# Nanobody variants against HEAT repeat-containing taxis protein F

A tryptophan, with its broad aromatic ring, sits on a helix near the C-terminal end of the target sequence. The target is HEAT repeat-containing taxis protein F from Methanocorpusculum, possibly one domain of it, and the binder is a nanobody (VHH).

Target sequence: MISIPPEYLILLRSKDKEDRRLAAEKLGAAGPAAIEAVRSLLTDPEWRLRYCAAEIIGFTAEPAGIPLLTPLLSDEKDHVRYMAVKSLGRCGTMELEPVISPMLNDENPFVRRIAAWVLSGWKI

Starting nanobody: QLQLVESGGGLVQAGGSMRLSCAASRNIIDFRMGWHRQAPGKQRELVAKILDRGITYADSVKGRFTISRDNTKNTVYLQMNSLKVEDTAVYYCAALLEGSTEPYWGQGTQVTVSS

Predicted structure:
Amino acid sequence: MISIPPEYLILLRSKDKEDRRLAAEKLGAAGPAAIEAVRSLLTDPEWRLRYCAAEIIGFTAEPAGIPLLTPLLSDEKDHVRYMAVKSLGRCGTMELEPVISPMLNDENPFVRRIAAWVLSGWKI
Amino acid sequence: QLQLVESGGGLVQAGGSMRLSCAASRNIIDFRMGWHRQAPGKQRELVAKILDRGITYADSVKGRFTISRDNTKNTVYLQMNSLKVEDTAVYYCAALLEGSTEPYWGQGTQVTVSS
């Protein structure tokens, strides 16, 4: 059994962006256990926690992440929408094209760009 | 901006093993990486691709080939086991940068499987 080191859960709340990214990458290596550990963060009022949870689930690359990430495509915060698109690209396949294609019209240019990247990567 | 150099190809007997490497000229953490191959007279086809832990293999290589990456060395690997004559091809490394629709390609490395 791979246990999640508690120091990484603490780092998710750090004000340092690199600390949060490192924690997300390490937690994602725990696979399905990581998804369960962060599920409740997907609805946290703090967008940075929603962003980190989306990133962690993406790093797992588990198809089980797809239904958890899909609602975040409508998140009010552009950073969260960006990470939801990116992480769906990691967890999903080209069957998600109808879900991702509308994000090509998102108001935020980084969301549009990452959507194009995800769609292109599925077709290569 | 990104150069990809394949190595590890050569001649191998059927049933044998070989490991290909693709060295990138910069950090590859934000890239979808992959291996494609082109046999004589055929179109280039996907062999394997990887984005973090998300891996896809062509049906013809499943169970025999393994793609992996080491981001600290900016390198992607293709471990090829139980090689068949049909695996003979030029193998190309490909990289698709986050936010881009235009992949980078390496020059290719020849793999020849003799019976």
């Amino acid at each position: 059994m791979i246990s999640i080191p508690p120091e990484y859960l603490i780092l998710l709340r750090s004000k340092d962006k690199e600390d949060r990214r490192l924690a997300a990458e390490k937690l994602g290596a725990a696979g399905p256990a990581a998804i369960e550990a962060v599920r409740s963060l997907l609805t946290d009022p703090e967008w940075r926690l929603r962003y980190c949870a989306a990133e962690i689930i993406g790093f797992t690359a588990e198809p089980a992440g797809i239904p958890l990430l899909t609602p975040l495509l409508s998140d009010e915060k552009d950073h969260v929408r960006y990470m939801a698109v990116k992480s769906l690209g990691r967890c999903g396949t080209m069957e998600l094209e109808p879900v991702i294609s509308p994000m090509l019209n998102d108001e935020n240019p980084f969301v549009r760009r990452i959507a194009a990247w995800v769609l292109s990567g599925w077709k290569i | 901006q990104l150069q990809l150099v394949e190595s590890g190809g050569g001649l191998v007997q059927a049933g044998g093993s070989m490991r290909l490497s693709c060295a990138a000229s910069r950090n590859i953490i934000d890239f979808r990486m992959g291996w494609h191959r082109q046999a004589p007279g055929k179109q280039r086809e996907l062999v394997a691709k990887i984005l973090d832990r998300g891996i896809t293999y062509a049906d013809s290589v499943k169970g025999r080939f393994t793609i992996s990456r080491d981001n600290t060395k900016n390198t992607v690997y293709l471990q090829m086991n139980s090689l068949k004559v049909e695996d003979t091809a030029v193998y190309y490394c490909a990289a698709l940068l986050e936010g881009s629709t235009e992949p980078y390609w390496g020059q290719g490395t020849q793999v020849t499987v003799s019976s």

All structures and shifts in binding described here are computed predictions, not laboratory observations. Residues are numbered sequentially along each chain, not by an antibody scheme. Each mutant is made from, and compared with, the incumbent, the best design so far. The changes fall in the nanobody's binding loops, CDR1, CDR2 and CDR3.

## Mutant 1

What does threonine in place of Asp52 do in CDR2? The starting design has no reliable placement on the target, so the aspartate's partners are unknown.

Prediction: The mutant comes out behind. It has no reliable placement either, so contacts cannot explain the difference.

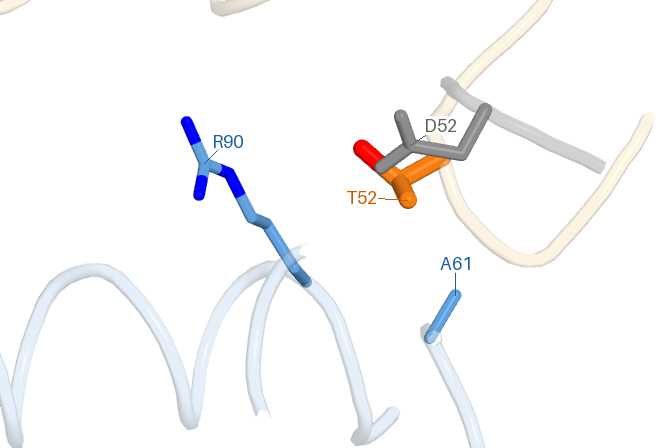
Threonine in place of Asp52, overlaid near target Ala61 and Arg90, with the old side chain gray, the new one orange and target residues blue. These views use one predicted model apiece and draw its polar contacts as dashes; the text counts only contacts that most of the models share.

## Mutant 2

What follows from isoleucine in place of Arg32 in CDR1 and glutamate in place of Leu97 in CDR3? Neither old residue has contacts that can be trusted.

Prediction: This is a far better predicted binder and becomes the incumbent. Ile32 rests against target Trp117 and Gly121, and Glu97 makes a backbone hydrogen bond to Trp117. A compact hydrophobic side chain plausibly suits that patch better than a long charged one, though the changes come together and neither can take sole credit.

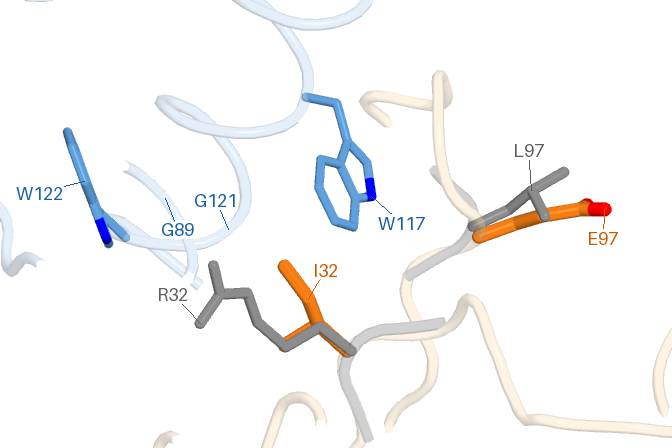
Isoleucine in place of Arg32 and glutamate in place of Leu97, with target Gly89, Trp117, Gly121 and Trp122.

## Mutant 3

How does phenylalanine in place of Leu96 fare? This CDR3 leucine lies against target Trp117 and Ser120, with a backbone hydrogen bond to Trp117.

Prediction: It comes out ahead and is carried forward. Phe96 keeps the hydrogen bond but not the packing, and the nanobody shifts. Its Ile29 now meets target Phe59 and Arg90, and its Asp30 forms a salt bridge with target Lys86. Binder Lys49 loses hydrogen bonds to target Gly121 and Trp122, while binder Asp52 escapes the like charge of target Glu25. The gain probably comes from this overall repositioning.

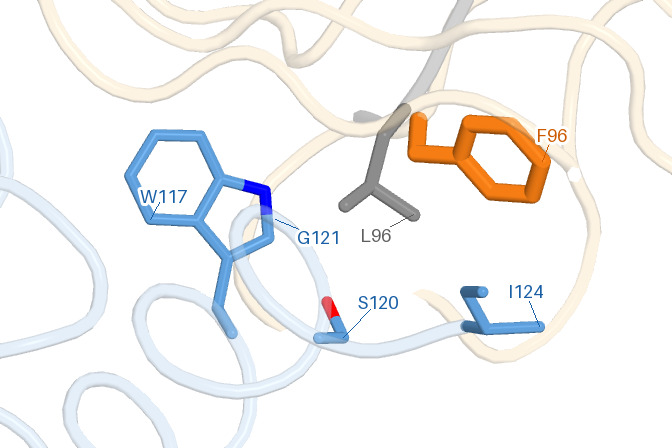
Phenylalanine in place of Leu96, with target Trp117, Ser120, Gly121 and Ile124.

## Mutant 4

What about glutamate in place of Thr56 and serine in place of Glu98? In CDR2, Thr56 hydrogen-bonds to the backbone of target Trp122 and touches Ile124. In CDR3, Glu98 hydrogen-bonds to target Tyr82, pairs with Lys86 and lies against Ile114 and Trp117.

Prediction: The pair comes out far behind, with no dependable binding position. Both changes replace well-connected residues, so either could be responsible.

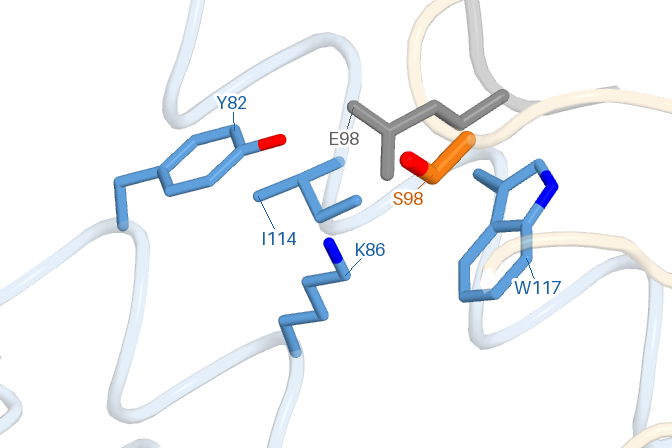
Serine in place of Glu98, with target Tyr82, Lys86, Ile114 and Trp117.

## Mutant 5

What happens with leucine in place of Phe31 in CDR1 and lysine in place of Glu97 in CDR3? Both old residues only graze target Trp117.

Prediction: The result is a poorer predicted binder. Leu31 still grazes Trp117, and Lys97 makes a backbone hydrogen bond to it, so the contacts leave the decline unexplained.

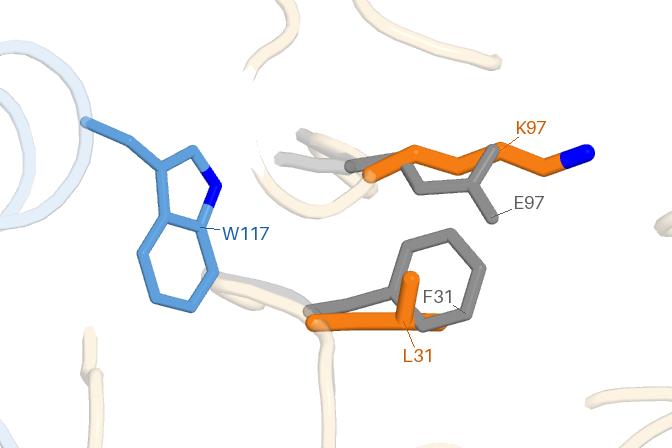
Leucine in place of Phe31 and lysine in place of Glu97, with target Trp117.

## Mutant 6

What is the effect of arginine in place of Asp30? This CDR1 aspartate forms salt bridges with target Arg21, Lys86 and Arg90.

Prediction: The mutant falls far behind and cannot be placed with confidence. The likely cause is repulsion, since a large positive side chain would face a positive cluster.

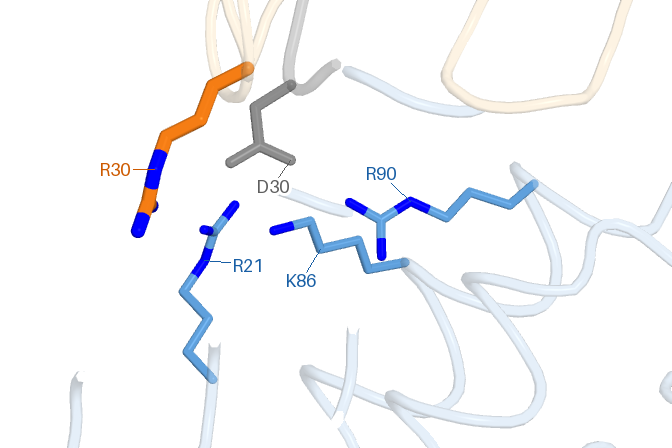
Arginine in place of Asp30, with target Arg21, Lys86 and Arg90.

## Mutant 7

How does glutamine in place of Ser100 compare? This CDR3 serine has no lasting contact with the target.

Prediction: It is a better predicted binder and takes over as incumbent. Gln100 has no consistent partner either, so the interface offers no direct explanation.

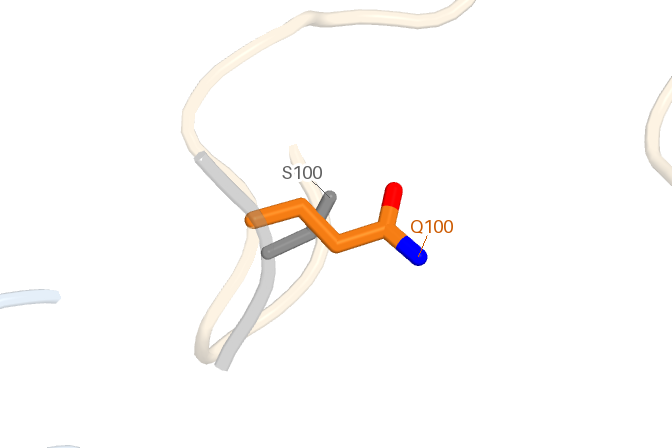
Glutamine in place of Ser100, with no target residue near enough to draw.

## Mutant 8

What does arginine in place of Gly54 do? This CDR2 glycine brushes target Gly92, Thr93, Gly121 and Trp122.

Prediction: Arginine puts the design far behind. It hydrogen-bonds to the backbone of target Gly92 and leans on Thr93, but the nanobody moves. Binder Lys49, Leu51 and Phe96 gain contacts, while Ile29 loses target Phe59 and Arg90, and binder Leu46 loses target Ile124. Making room for the side chain seems to cost more than the new contacts repay.

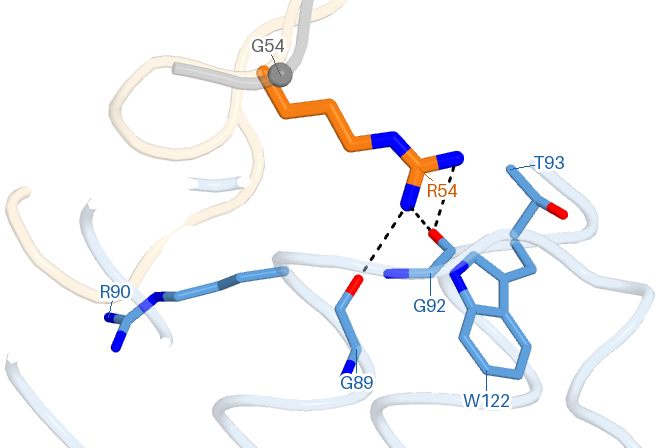
Arginine in place of Gly54, overlaid near target Gly89, Arg90, Gly92, Thr93 and Trp122.

## Mutant 9

What comes of asparagine in place of Gly54 with tyrosine in place of Gly99? Gly54 lightly touches the target around Gly92 and Trp122, and Gly99, in CDR3, just reaches target Arg113.

Prediction: This is a much poorer predicted binder, with no settled arrangement on the target. Either glycine may provide clearance or a backbone shape that larger residues cannot.

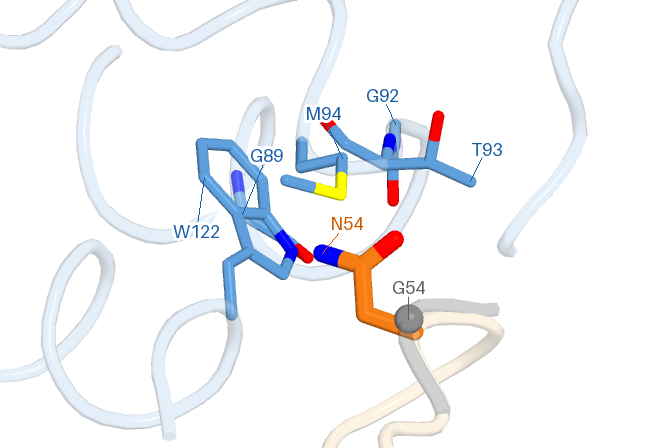
Asparagine in place of Gly54, overlaid near target Gly89, Gly92, Thr93, Met94 and Trp122.

## Mutant 10

How does leucine in place of Ile32 fare? The CDR1 isoleucine sits against target Trp117 and Gly121.

Prediction: Leucine comes out far behind, and the nanobody's position becomes uncertain. The two residues are equal in size and similarly hydrophobic, so shape probably matters: isoleucine branches closer to the backbone.

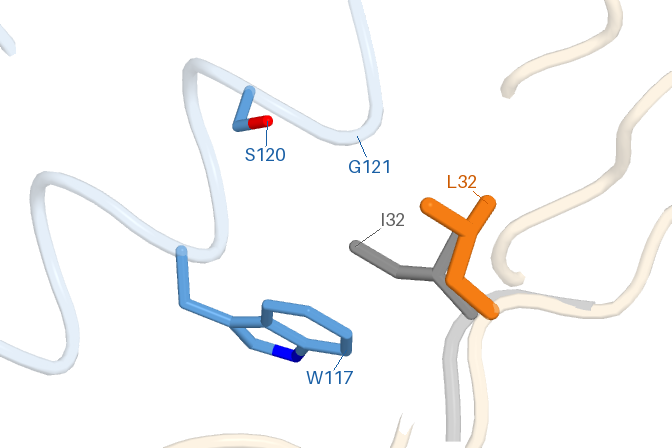
Leucine in place of Ile32, with target Trp117, Ser120 and Gly121.

## Mutant 11

What happens with tryptophan in place of Phe31? The CDR1 phenylalanine makes only glancing contact with target Trp117.

Prediction: A much poorer predicted binder results. Trp31 finds no steady partner, and the nanobody shifts. Binder Ile29 loses target Phe59 and Arg90, binder Lys49 trades backbone partners, and binder Leu51 reaches Arg90. With leucine also behind in mutant 5, albeit in a pair, Phe31 may help to shape CDR1.

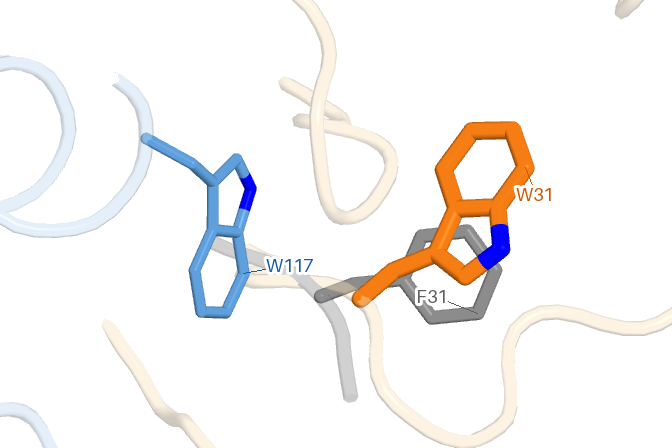
Tryptophan in place of Phe31, with target Trp117.

## Mutant 12

What about tyrosine in place of Ile29 and aspartate in place of Lys49? In CDR1, Ile29 rests on target Phe59 and makes a backbone hydrogen bond to Arg90. In CDR2, Lys49 lies against target Gly121 and hydrogen-bonds to the backbone of Ser120 and Lys123.

Prediction: Together they come out far behind, leaving no trustworthy placement. Tyrosine may be too bulky, and aspartate cannot donate hydrogen bonds as lysine does, but the effects are not separated.

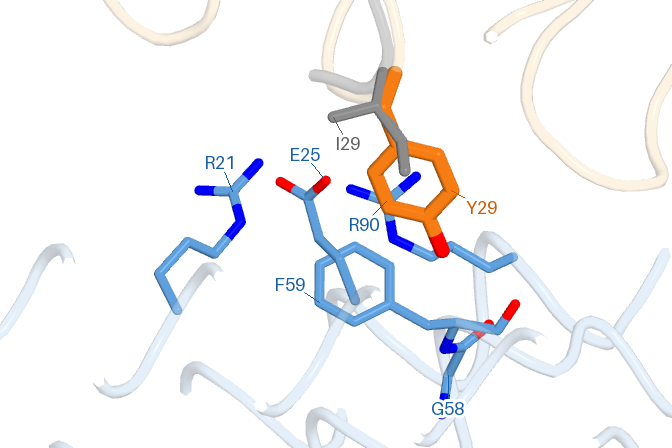
Tyrosine in place of Ile29, overlaid near target Arg21, Glu25, Phe59 and Arg90.

## Mutant 13

How does asparagine in place of Asp30 compare? The aspartate's charge pairs with target Arg21, Lys86 and Arg90.

Prediction: The two designs come out about level, and the incumbent stays. Asn30 hydrogen-bonds to target Lys86 and Arg90, and binder Arg53 gains a backbone-to-backbone hydrogen bond with Arg90. Alongside mutant 6, this suggests that a small hydrogen-bond acceptor suffices here, even without a negative charge.

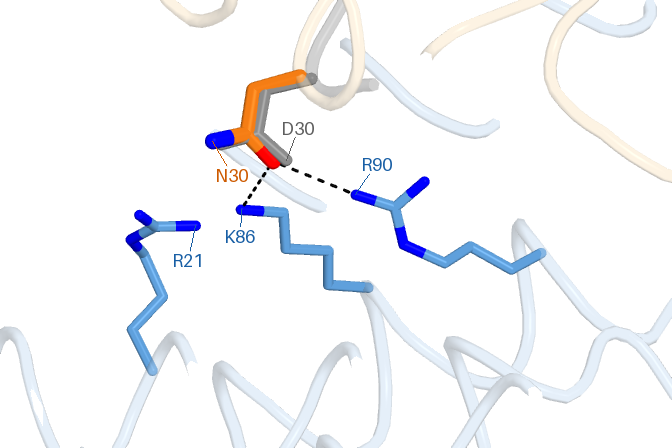
Asparagine in place of Asp30, with target Arg21, Lys86 and Arg90.

## Mutant 14

What does tyrosine in place of Glu98 do? In the incumbent, this glutamate hydrogen-bonds to target Tyr82, forms a salt bridge with Arg113, and nestles among those residues, Ile114 and Trp117.

Prediction: It makes a far poorer predicted binder, without a well-defined position. Serine also trails in mutant 4, in a pair, so the site probably favors glutamate's combination of reach and negative charge.

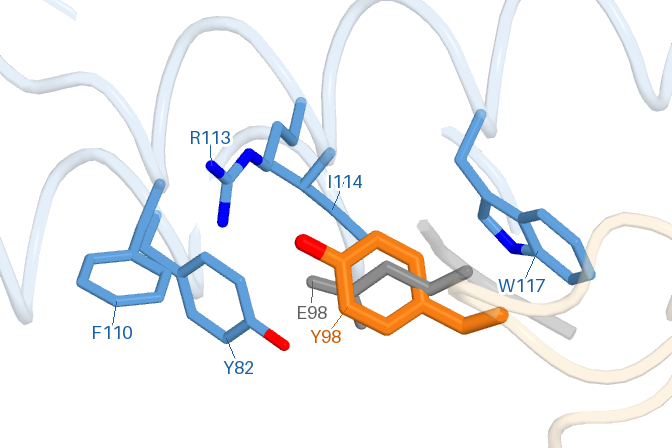
Tyrosine in place of Glu98, with target Tyr82, Phe110, Arg113, Ile114 and Trp117.

## Mutant 15

What is the effect of alanine in place of Gly54? The glycine skims target Gly92, Thr93, Gly121 and Trp122.

Prediction: One added methyl group leaves the design far behind. Ala54 touches target Arg90, and the nanobody shifts. Despite some new contacts, binder Ile29 again loses its partners, and binder Asp52 approaches the like charge of target Glu25. Every replacement tried here trails, suggesting that this arrangement depends on glycine's small size or backbone freedom.

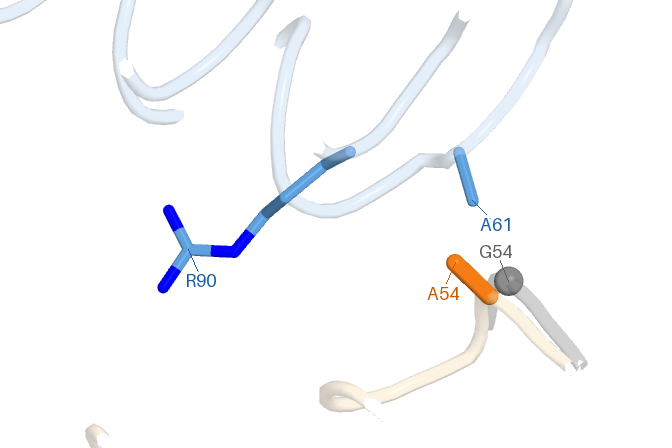
Alanine in place of Gly54, overlaid near target Ala61 and Arg90.

## Mutant 16

What follows from serine in place of Arg53? This CDR2 arginine lies against target Pro63 and Cys91.

Prediction: The mutant is a much poorer predicted binder and has no reliable placement. Arginine's long side chain can provide packing as well as charge, and serine is probably too short to do so.

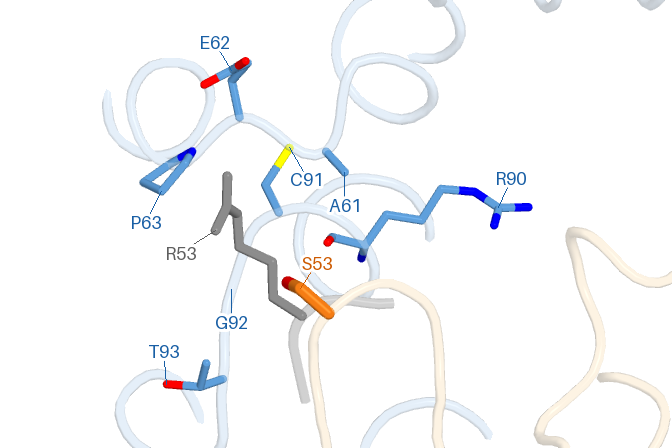
Serine in place of Arg53, overlaid near target Pro63, Arg90 and Cys91.

## Mutant 17

How does asparagine in place of Lys49 fare? The lysine rests on target Gly121 and bonds to the backbone of Ser120 and Lys123, where a helix ends.

Prediction: It comes out far behind. Asn49 scarcely reaches those residues. The exposed carbonyls at a helix's C-terminal end likely suit a long, positive hydrogen-bond donor, which also fits the aspartate in mutant 12.

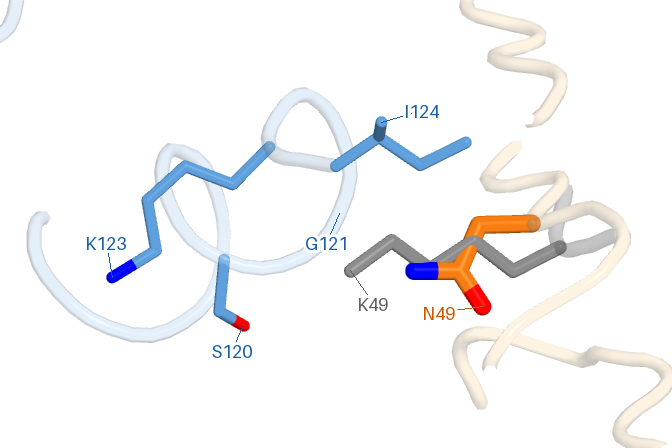
Asparagine in place of Lys49, with target Ser120, Gly121, Lys123 and Ile124.

## Mutant 18

What happens with serine in place of Ile32? The isoleucine presses against target Trp117 and Gly121.

Prediction: Serine gives a far poorer predicted binder. It hardly touches either residue, and binder Glu98 loses its packing with target Tyr82 and its salt bridge with Arg113. Taken with mutant 10, this suggests that the position needs both hydrophobic bulk and a particular shape.

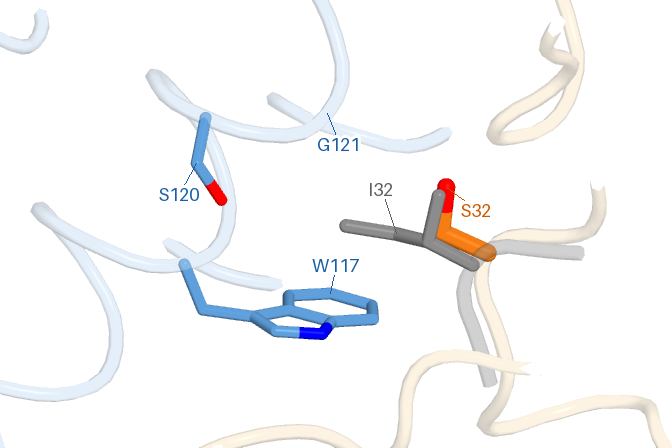
Serine in place of Ile32, with target Trp117, Ser120 and Gly121.

## Mutant 19

What does isoleucine in place of Leu51 do? This CDR2 leucine fits against target Gly89, Trp117 and Val118.

Prediction: The mutant lands far behind, with no convincing position on the target. Branching probably matters again, with this spot preferring leucine's fork farther from the backbone.

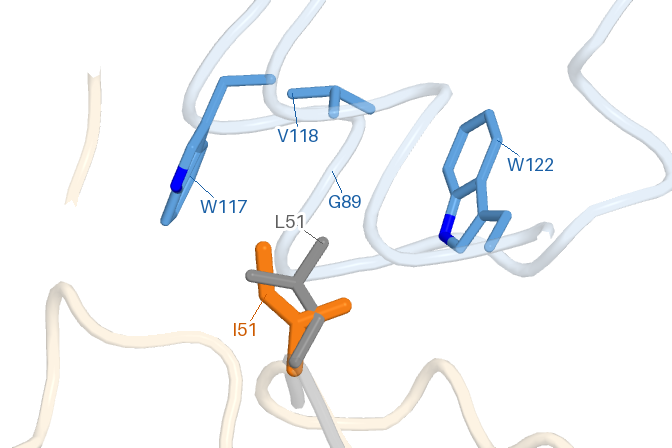
Isoleucine in place of Leu51, with target Gly89, Trp117, Val118 and Trp122.

## The best design and what the target favors

Mutant 7 is the best overall, and a far better predicted binder than the start. It carries Ile32 and Glu97 from mutant 2, Phe96 from mutant 3 and its own Gln100.

Final nanobody: QLQLVESGGGLVQAGGSMRLSCAASRNIIDFIMGWHRQAPGKQRELVAKILDRGITYADSVKGRFTISRDNTKNTVYLQMNSLKVEDTAVYYCAAFEEGQTEPYWGQGTQVTVSS

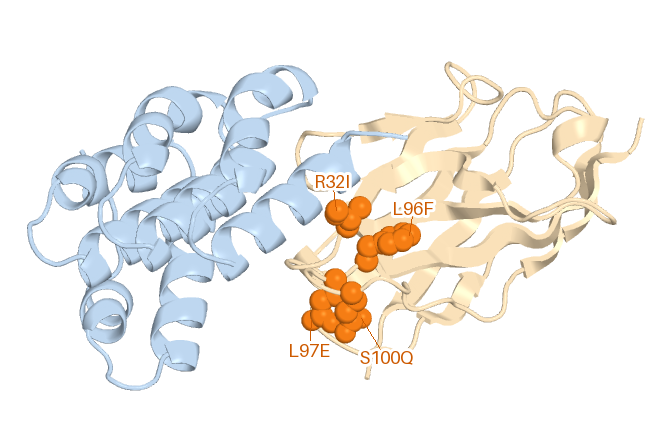
The whole final complex, with the target pale blue, the binder pale orange and side chains that differ from the start as orange spheres.

The predictions favor a close fit around target Trp117. The binder supplies isoleucine at 32, leucine at 51, a backbone hydrogen bond from Phe96, and glutamate at 98, which also engages target Tyr82 and Arg113.

At the target's positive cluster of Arg21, Lys86 and Arg90, they favor aspartate or asparagine at binder position 30, with binder Asp52 also pairing with Arg90. At the helix end beyond Trp117, they favor the binder's long Lys49, joined by its Thr56, bonding to the target backbone. Binder Ile29, Arg53 and framework Leu46 add packing against target Phe59, Pro63 and Ile124, respectively.

Changes to avoid, according to the predictions, are arginine at binder position 30, short residues at 32, 49 or 53, an aromatic ring at 98, and swaps between leucine and isoleucine at 32 or 51. The binder's Gly54 and Phe31 are best kept too, however little they touch the target.